# Editing a nanobody against immunity protein Imm1

The nanobody covered a surface of Imm1, an immunity protein from Myxococcota, made mostly of strands and their adjoining loops. Aliphatic and aromatic side chains lay there beside polar and acidic ones.

Target sequence: MSAISIHGDSWRGIQNDEWQIHMPSWDDVDNAIRRLDAKRYTILTIQGPEEQHLAIGGGAGRYVVYATFDNYQFWNLLGDSADGGMVLLNAGGQEGDYPTVQVVGLQQARSAARSFFVDLKLEPSLQWEKQ

Starting nanobody: EVQLVESGGGVVQPGGSLRLSCAASGSISSGNTMAWYRQAPGKQRELVALITPLNGINSADSVKGRFTISRVNAKDTVYLQMNSLRPEDTALYYCYMKFYRYGEKYEYWGQGTLVTVSS

Modelled complex:
Amino acid sequence: MSAISIHGDSWRGIQNDEWQIHMPSWDDVDNAIRRLDAKRYTILTIQGPEEQHLAIGGGAGRYVVYATFDNYQFWNLLGDSADGGMVLLNAGGQEGDYPTVQVVGLQQARSAARSFFVDLKLEPSLQWEKQ
Amino acid sequence: EVQLVESGGGVVQPGGSLRLSCAASGSISSGNTMAWYRQAPGKQRELVALITPLNGINSADSVKGRFTISRVNAKDTVYLQMNSLRPEDTALYYCYMKFYRYGEKYEYWGQGTLVTVSS
């Protein structure tokens, strides 16, 4: 049985108290996604058994998601906005500008994470763009 | 232990272009931030551009629209495409990486690569 884990951040000022759950339940994953607040909890990674992983950054209603299956091709989740421009988000403890088209809501992030967690694939009902 | 090696610096005329590269090797975390900083003689080192673990970008206002930071798969190489170069861009450009492991911050700097913009 292949091992899956999740890990993320937890900031106290400039100190990052990283955390990890080995062999998580979906509830563990879903709670970690919902906990993202773009301040204390700013990134969650679902690590597959090999090179595959999915990362969610941001929080509090605004998220950026990517997935990879080989650590060479990366897929960005696209949101519903047609607007151009950039959004400032804190992800991985680092503020950065992200294309508005890559900013998704909680349900989209949860759906992407679910398909990756259960099936190790991109959620087919969502839109993905190769990086 | 991480080592950062810059390349691509040189002498170029105003309006010209250069592409800087920085290759990282060693025990690299995928959750890293990479950046380019620069330091001109007699000035403080300043951030030029950075790229977050999810490829978010933050660039200094003085270079927006002219410089573009990017990185390749596996997150071990970062580039700085510099267009429309000006004499005030003359500086030693440093590659930078940071990441965290078990609550510990790790920061690494390259040796720098010189960019000279002159007619």

Numbering runs sequentially along each chain and follows no antibody scheme. All structures and binding effects described here were computed, not measured in a laboratory. Each variant was made from, and compared with, the best design so far, called the parent sequence. Edited residues always belong to the binder.

## G31I

Gly31, in CDR1, had no steady contact with the target. With isoleucine there, predicted affinity was higher, and the variant became the parent sequence. Ile31 lightly touched target Ile43, Thr45, His53, Ala55 and Tyr66, probably adding nonpolar surface where glycine offered none.

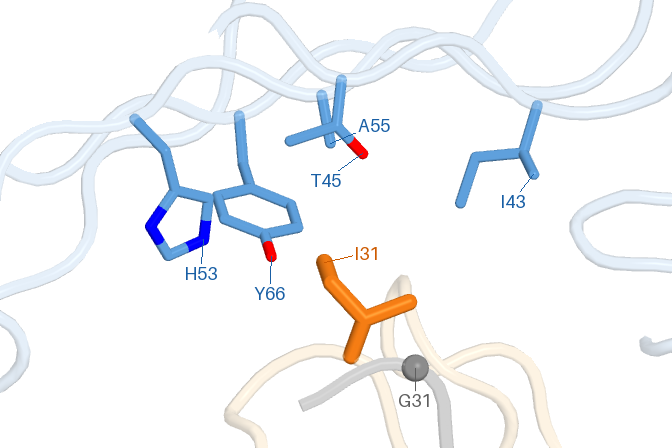
G31I near target Ile43, Thr45, His53, Ala55 and Tyr66, with the old residue gray, the new orange and the target blue. Only one of the repeated predictions is pictured each time, with dashes for its possible hydrogen bonds; the text follows the consensus of the predictions, so the two can differ.

## N55G + K98E

Asn55 in CDR2 hydrogen-bonded to target Gln131, while Lys98 in CDR3 grazed target Gln94. Predicted affinity was essentially unchanged, and neither edit was kept. Gly55 brushed target Asp97 and Tyr98, Glu98 hydrogen-bonded to Gln94, and binder Leu54 gained target Ile56. These gains may have offset the lost bond.

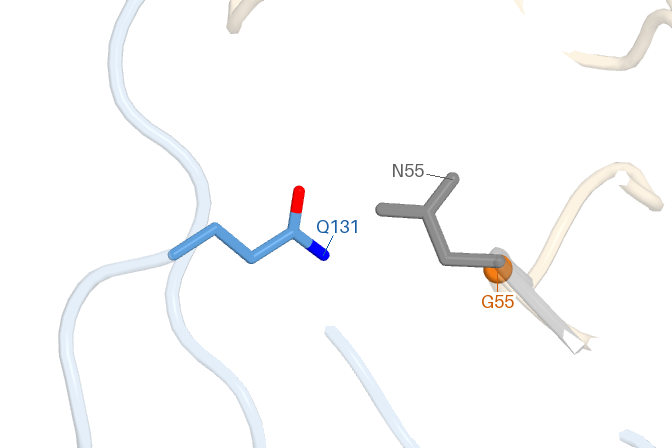
N55G beside target Gln131.

## T52F + L54W

In CDR2, Thr52 packed against target Gln94 and hydrogen-bonded to target Tyr98. Leu54 nestled among target Ile43, Ala55, Gly57, Val64, Tyr66 and Tyr98. The pair was predicted to diminish binding greatly and was discarded. No reliable pose emerged, perhaps because the large rings crowded this largely hydrophobic pocket.

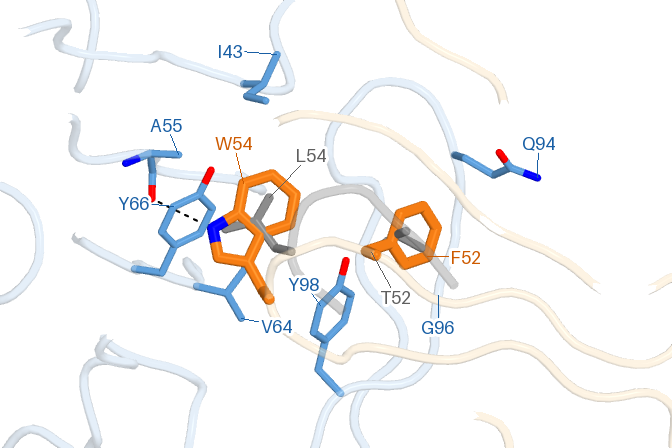
T52F + L54W among target Ile43, Val64, Tyr66, Gln94 and Tyr98.

## I57T + Y100W

Ile57 in CDR2 formed a backbone hydrogen bond with the backbone of target Asp97, and Tyr100 in CDR3 rested on target Trp11 and Asn16. Together the edits were expected to enhance affinity, and both entered the parent sequence. The same contacts persisted. Tryptophan's broader ring may have covered Trp11 better, but neither edit was tested alone.

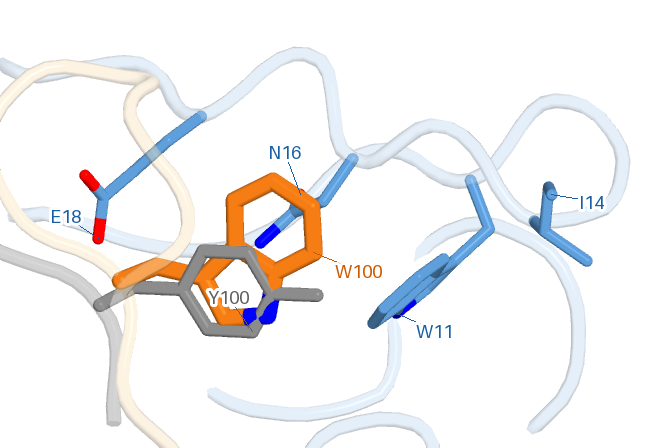
Y100W with target Trp11, Ile14, Asn16 and Glu18.

## L50Y

Leu50 in CDR2 lay against target Gln94. Tyrosine left predicted affinity about level and was not adopted. It added packing against target Glu95 and a hydrogen bond to that residue's backbone, while binder Thr33 and Pro53 also gained contacts. However, binder Thr52, Asn73 and Lys75 each lost one, suggesting an even trade.

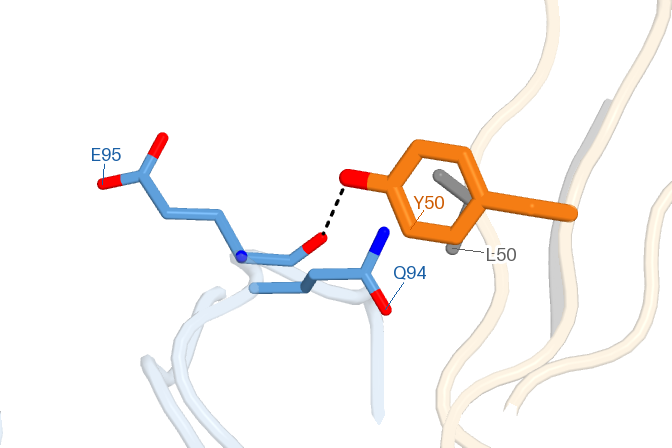
L50Y beside target Gln94 and Glu95.

## S30N + W100I

Ser30 in CDR1 hydrogen-bonded to target Asn71, and Trp100 covered target Trp11 and Asn16. Predicted affinity was much lower for this variant, so the parent sequence stood. Asn30 found no steady partner, and the framework lost packing against target Tyr66 and Tyr72. Ile100 kept its neighbours but may have matched them less well than a flat ring.

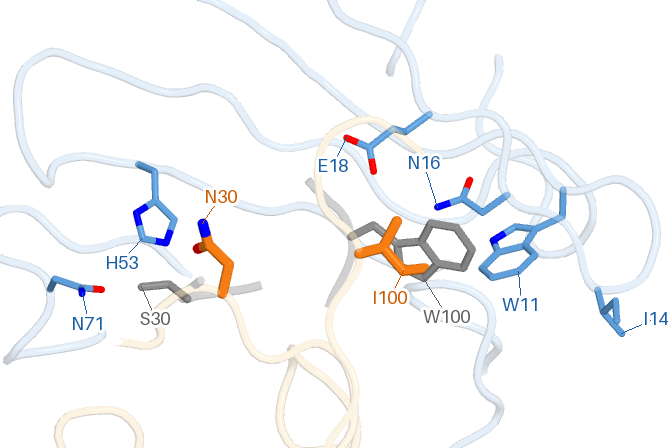
S30N + W100I with target Trp11, Asn16, His53 and Asn71.

## L54N + W100Y

Leu54 occupied the target's hydrophobic pocket, and Trp100 lay on target Trp11 and Asn16. The edits were expected to reduce affinity sharply and were dropped. The complex could not be placed with confidence. Tyr100 had been accommodated earlier, so the likelier cause was Asn54, a polar amide in nonpolar surroundings.

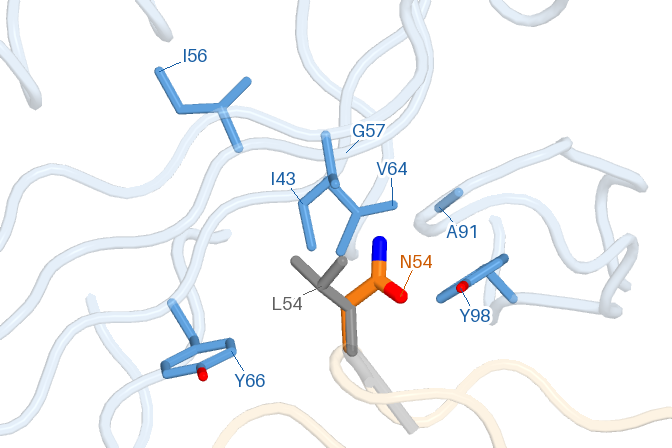
L54N overlaid on the parent's pose, among target Ile43, Val64, Tyr66 and Tyr98.

## T33S + T52D

Thr33 in CDR1 only skimmed target Gln94, whereas Thr52 packed against it and bonded to target Tyr98. Predicted affinity fell far below that of the parent sequence, which was retained. No dependable pose was found. Aspartate's charge may have been costly to bury, although the serine could also have contributed.

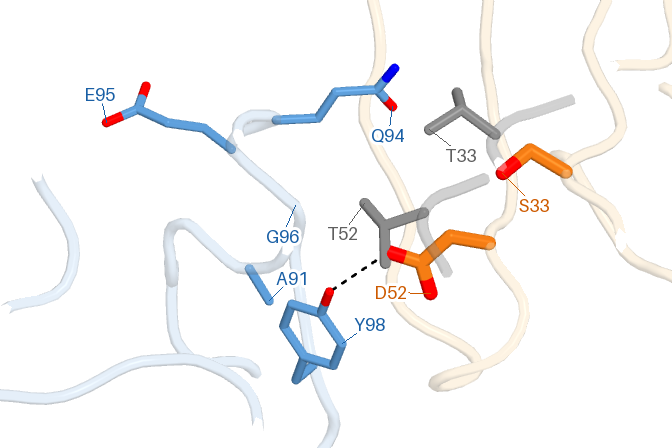
T33S + T52D near target Gln94, Glu95, Gly96 and Tyr98.

## G56L + Y102N

Gly56 in CDR2 lightly touched target Gly96, Asp97 and Tyr98. The backbone of Tyr102 in CDR3 hydrogen-bonded to target Glu18. This combination was predicted to diminish binding severely and was set aside. Its pose was uncertain, possibly because leucine lacked room where glycine had approached the target strand.

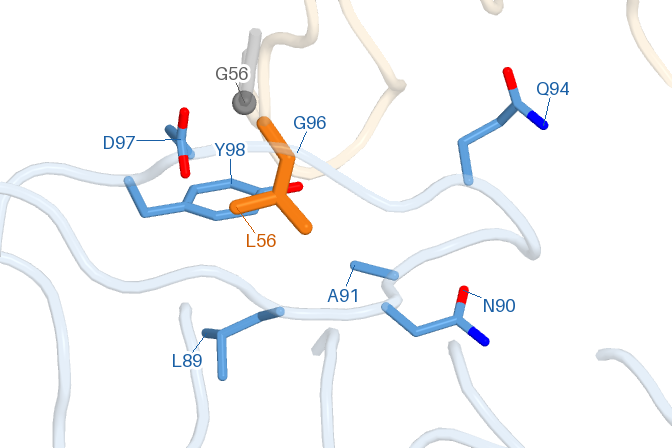
G56L overlaid on the parent's pose, near target Gly96, Asp97 and Tyr98.

## L54V

Leu54 reached target Ile43, Ala55, Gly57, Val64, Tyr66 and Tyr98. Shortening it to valine gave much lower predicted affinity, so leucine stayed. Val54 gained target Ala91 but lost Ala55 and Gly57. This single edit suggested that hydrophobicity was insufficient without the right length and shape.

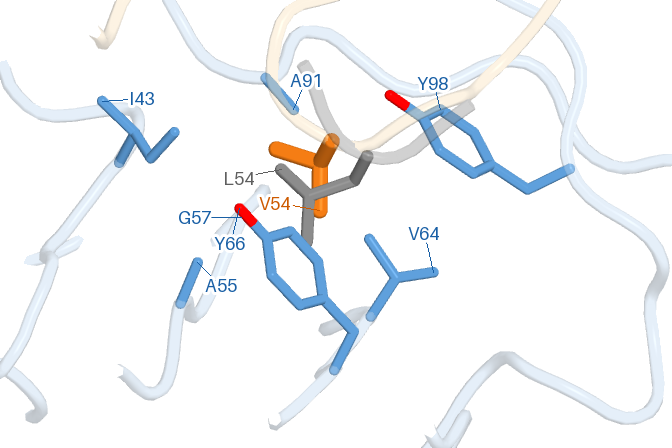
L54V among target Ile43, Ala55, Gly57, Val64, Tyr66, Ala91 and Tyr98.

## I31L + L54F + N55G

Ile31 packed against target Ile43, Leu54 sat in the adjacent pocket, and Asn55 bonded to target Gln131. The set was expected to reduce affinity greatly and was not kept. Leu31 added target Tyr66 and Phe54 added target Ile56 and Ala91, but the Gln131 bond vanished. Binder Ser30 switched from target Asn71 to His53, and binder Lys75 lost its packing on Tyr66. Extra contacts apparently did not mean a better fit.

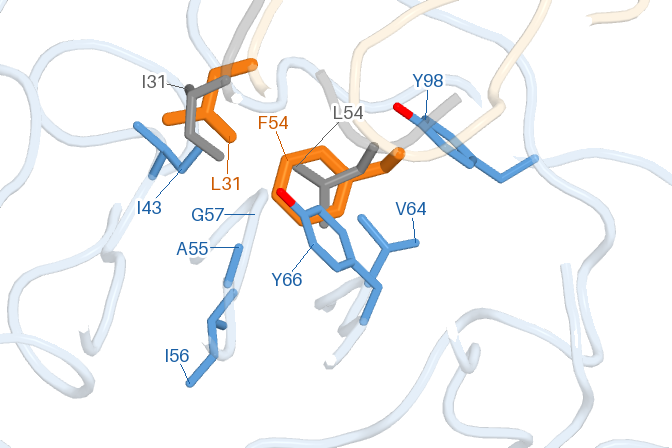
I31L + L54F with target Ile43, Ala55, Ile56, Val64, Tyr66 and Tyr98.

## S30A + T52I + N55S

Ser30, Thr52 and Asn55 hydrogen-bonded to target Asn71, Tyr98 and Gln131, respectively. With all three replaced, predicted affinity was far lower, and the parent sequence remained. The binder adopted a different pose, in which Ala30 grazed target Asn71, Ile52 grazed target Ile43 and Ser55 bonded to target Gln102. The original bonds may collectively have helped to orient it.

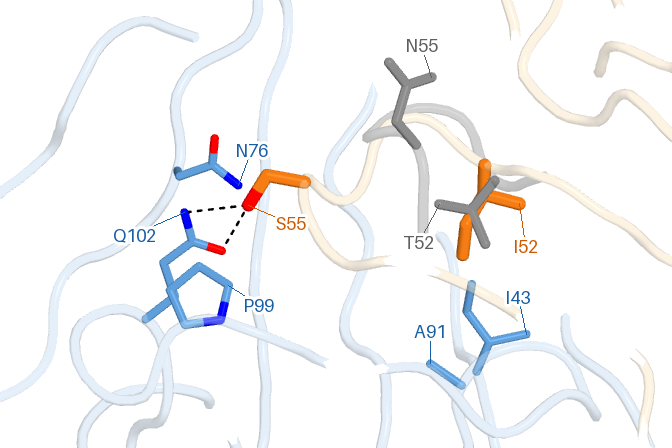
T52I + N55S near target Ile43, Ala91 and Gln102, with the parent overlaid on the variant's pose.

## I31L + Y102W

Ile31 contacted target Ile43, and Tyr102 bonded through its backbone to target Glu18. These edits were predicted to diminish binding substantially and went no further. Leu31 shifted to target Thr45, and Trp102 merely brushed target Gln20. Binder residues 102 and 103 lost their backbone bonds to Glu18, and binder Lys75 its bond to target Tyr66, which plausibly accounted for the decline.

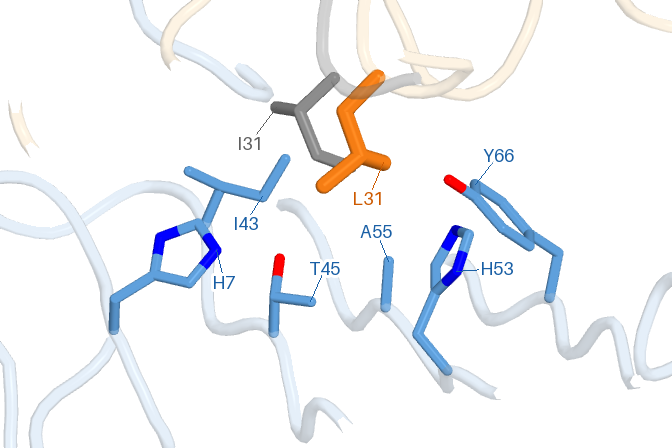
I31L with target Ile43, Thr45, His53, Ala55 and Tyr66.

## S30P + Y102G + G103K

Ser30 bonded to target Asn71, while Tyr102 and Gly103 in CDR3 bonded through their backbones to target Glu18. The combination was predicted to boost binding and became the parent sequence. Pro30 packed against target His53, Gly102 paired backbone to backbone with Glu18, and Lys103 lay against target Asp17. Glycine's flexibility and lysine's positive charge may have suited this acidic stretch, though no edit was isolated.

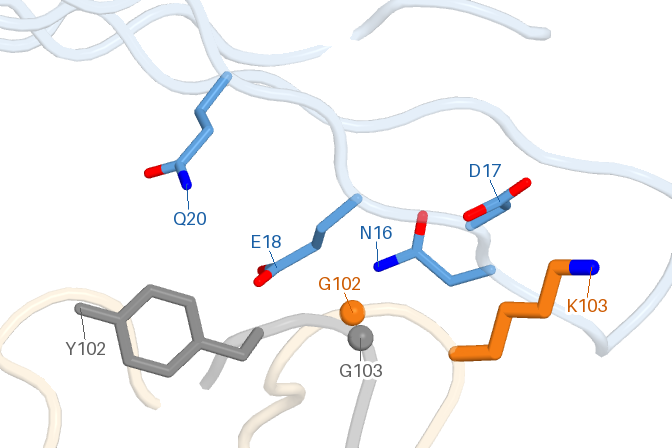
Y102G + G103K beside target Asn16, Asp17, Glu18 and Gln20.

## G56M

Gly56 still skimmed target Gly96, Asp97 and Tyr98. Methionine alone was expected to reduce affinity drastically, and glycine was retained. As with leucine here, no credible pose resulted. The position probably lacked space for a large side chain or required a backbone conformation that favors glycine.

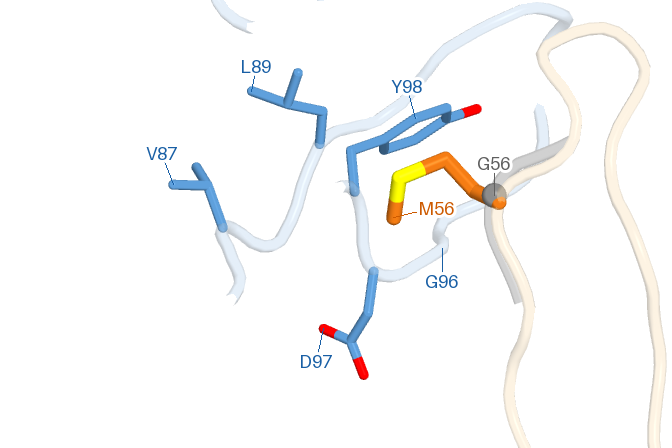
G56M overlaid on the parent's pose, near target Leu89, Gly96, Asp97 and Tyr98.

## L54F + W100S + G102Y

Leu54 filled the pocket, Trp100 packed against target Trp11, Asn16 and Glu18, and Gly102 paired with the Glu18 backbone. Predicted affinity was lower, and the edits were not carried forward. Phe54 again added target Ile56 and Ala91, Ser100 bonded to Glu18, and Tyr102 lay on target Trp19 and Gln20. These gains may not have repaid the loss of Trp11 packing, or of binder Ile31, Lys98 and Lys103 contacts with target Ile43, Gln94 and Asp17, respectively.

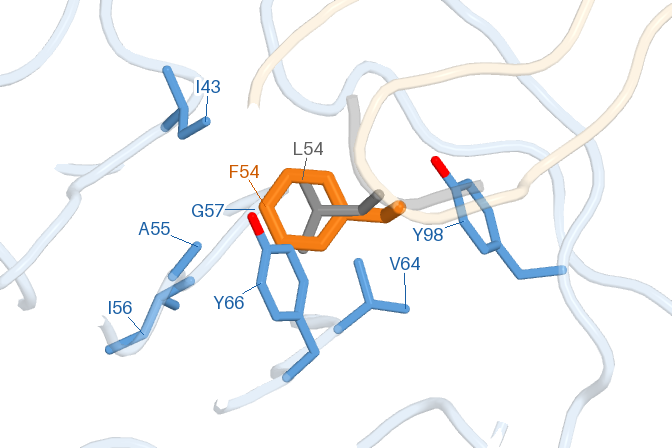
L54F among target Ile43, Ala55, Ile56, Val64, Tyr66 and Tyr98.

## P30V + N58K

Pro30 rested on target His53, and Asn58 in CDR2 scarcely reached target Glu95. Predicted affinity held roughly steady, leaving the parent sequence in place. Val30 preserved the His53 contact, and Lys58 packed against target Glu95 and Gly96. The contacts did not explain why adding a positive charge there brought no net gain.

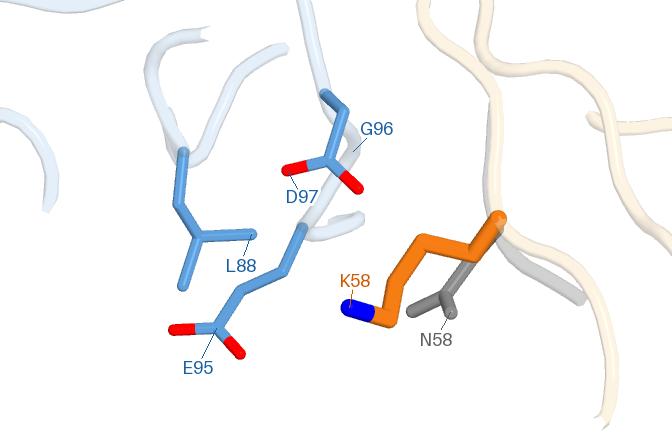
N58K near target Leu88, Glu95, Gly96 and Asp97.

## The final design

The best design carried S30P + G31I + I57T + Y100W + Y102G + G103K. Its predicted affinity was much higher than that of the starting nanobody, and its interface was modelled with confidence.

Final sequence: EVQLVESGGGVVQPGGSLRLSCAASGSISPINTMAWYRQAPGKQRELVALITPLNGTNSADSVKGRFTISRVNAKDTVYLQMNSLRPEDTALYYCYMKFWRGKEKYEYWGQGTLVTVSS

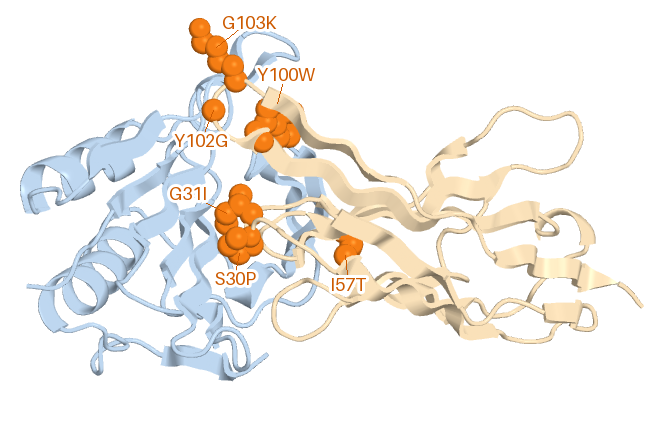
The final complex, with the target pale blue, the binder pale orange and side chains differing from the start as orange spheres.

## What Imm1 wants from a binder

The predictions favored leucine at binder position 54, in the pocket around target Ile43, Val64, Tyr66 and Tyr98, with isoleucine at 31 alongside. They also favored Thr52 bonding to target Tyr98, and glycine at 56 next to the backbone bond between binder residue 57 and target Asp97. In CDR3, the preferred combination placed tryptophan at 100 on target Trp11, glycine at 102 against the target Glu18 backbone and lysine at 103 by target Asp17, although these were only changed in groups.

Binder positions 30, 50, 55, 58 and 98 appeared more tolerant. The predictions argued against shorter, polar or aromatic residues at 54, bulk at 56, leucine at 31, replacing Thr52 and removing the ring at 100. Of these, only valine at 54 and methionine at 56 were tested alone.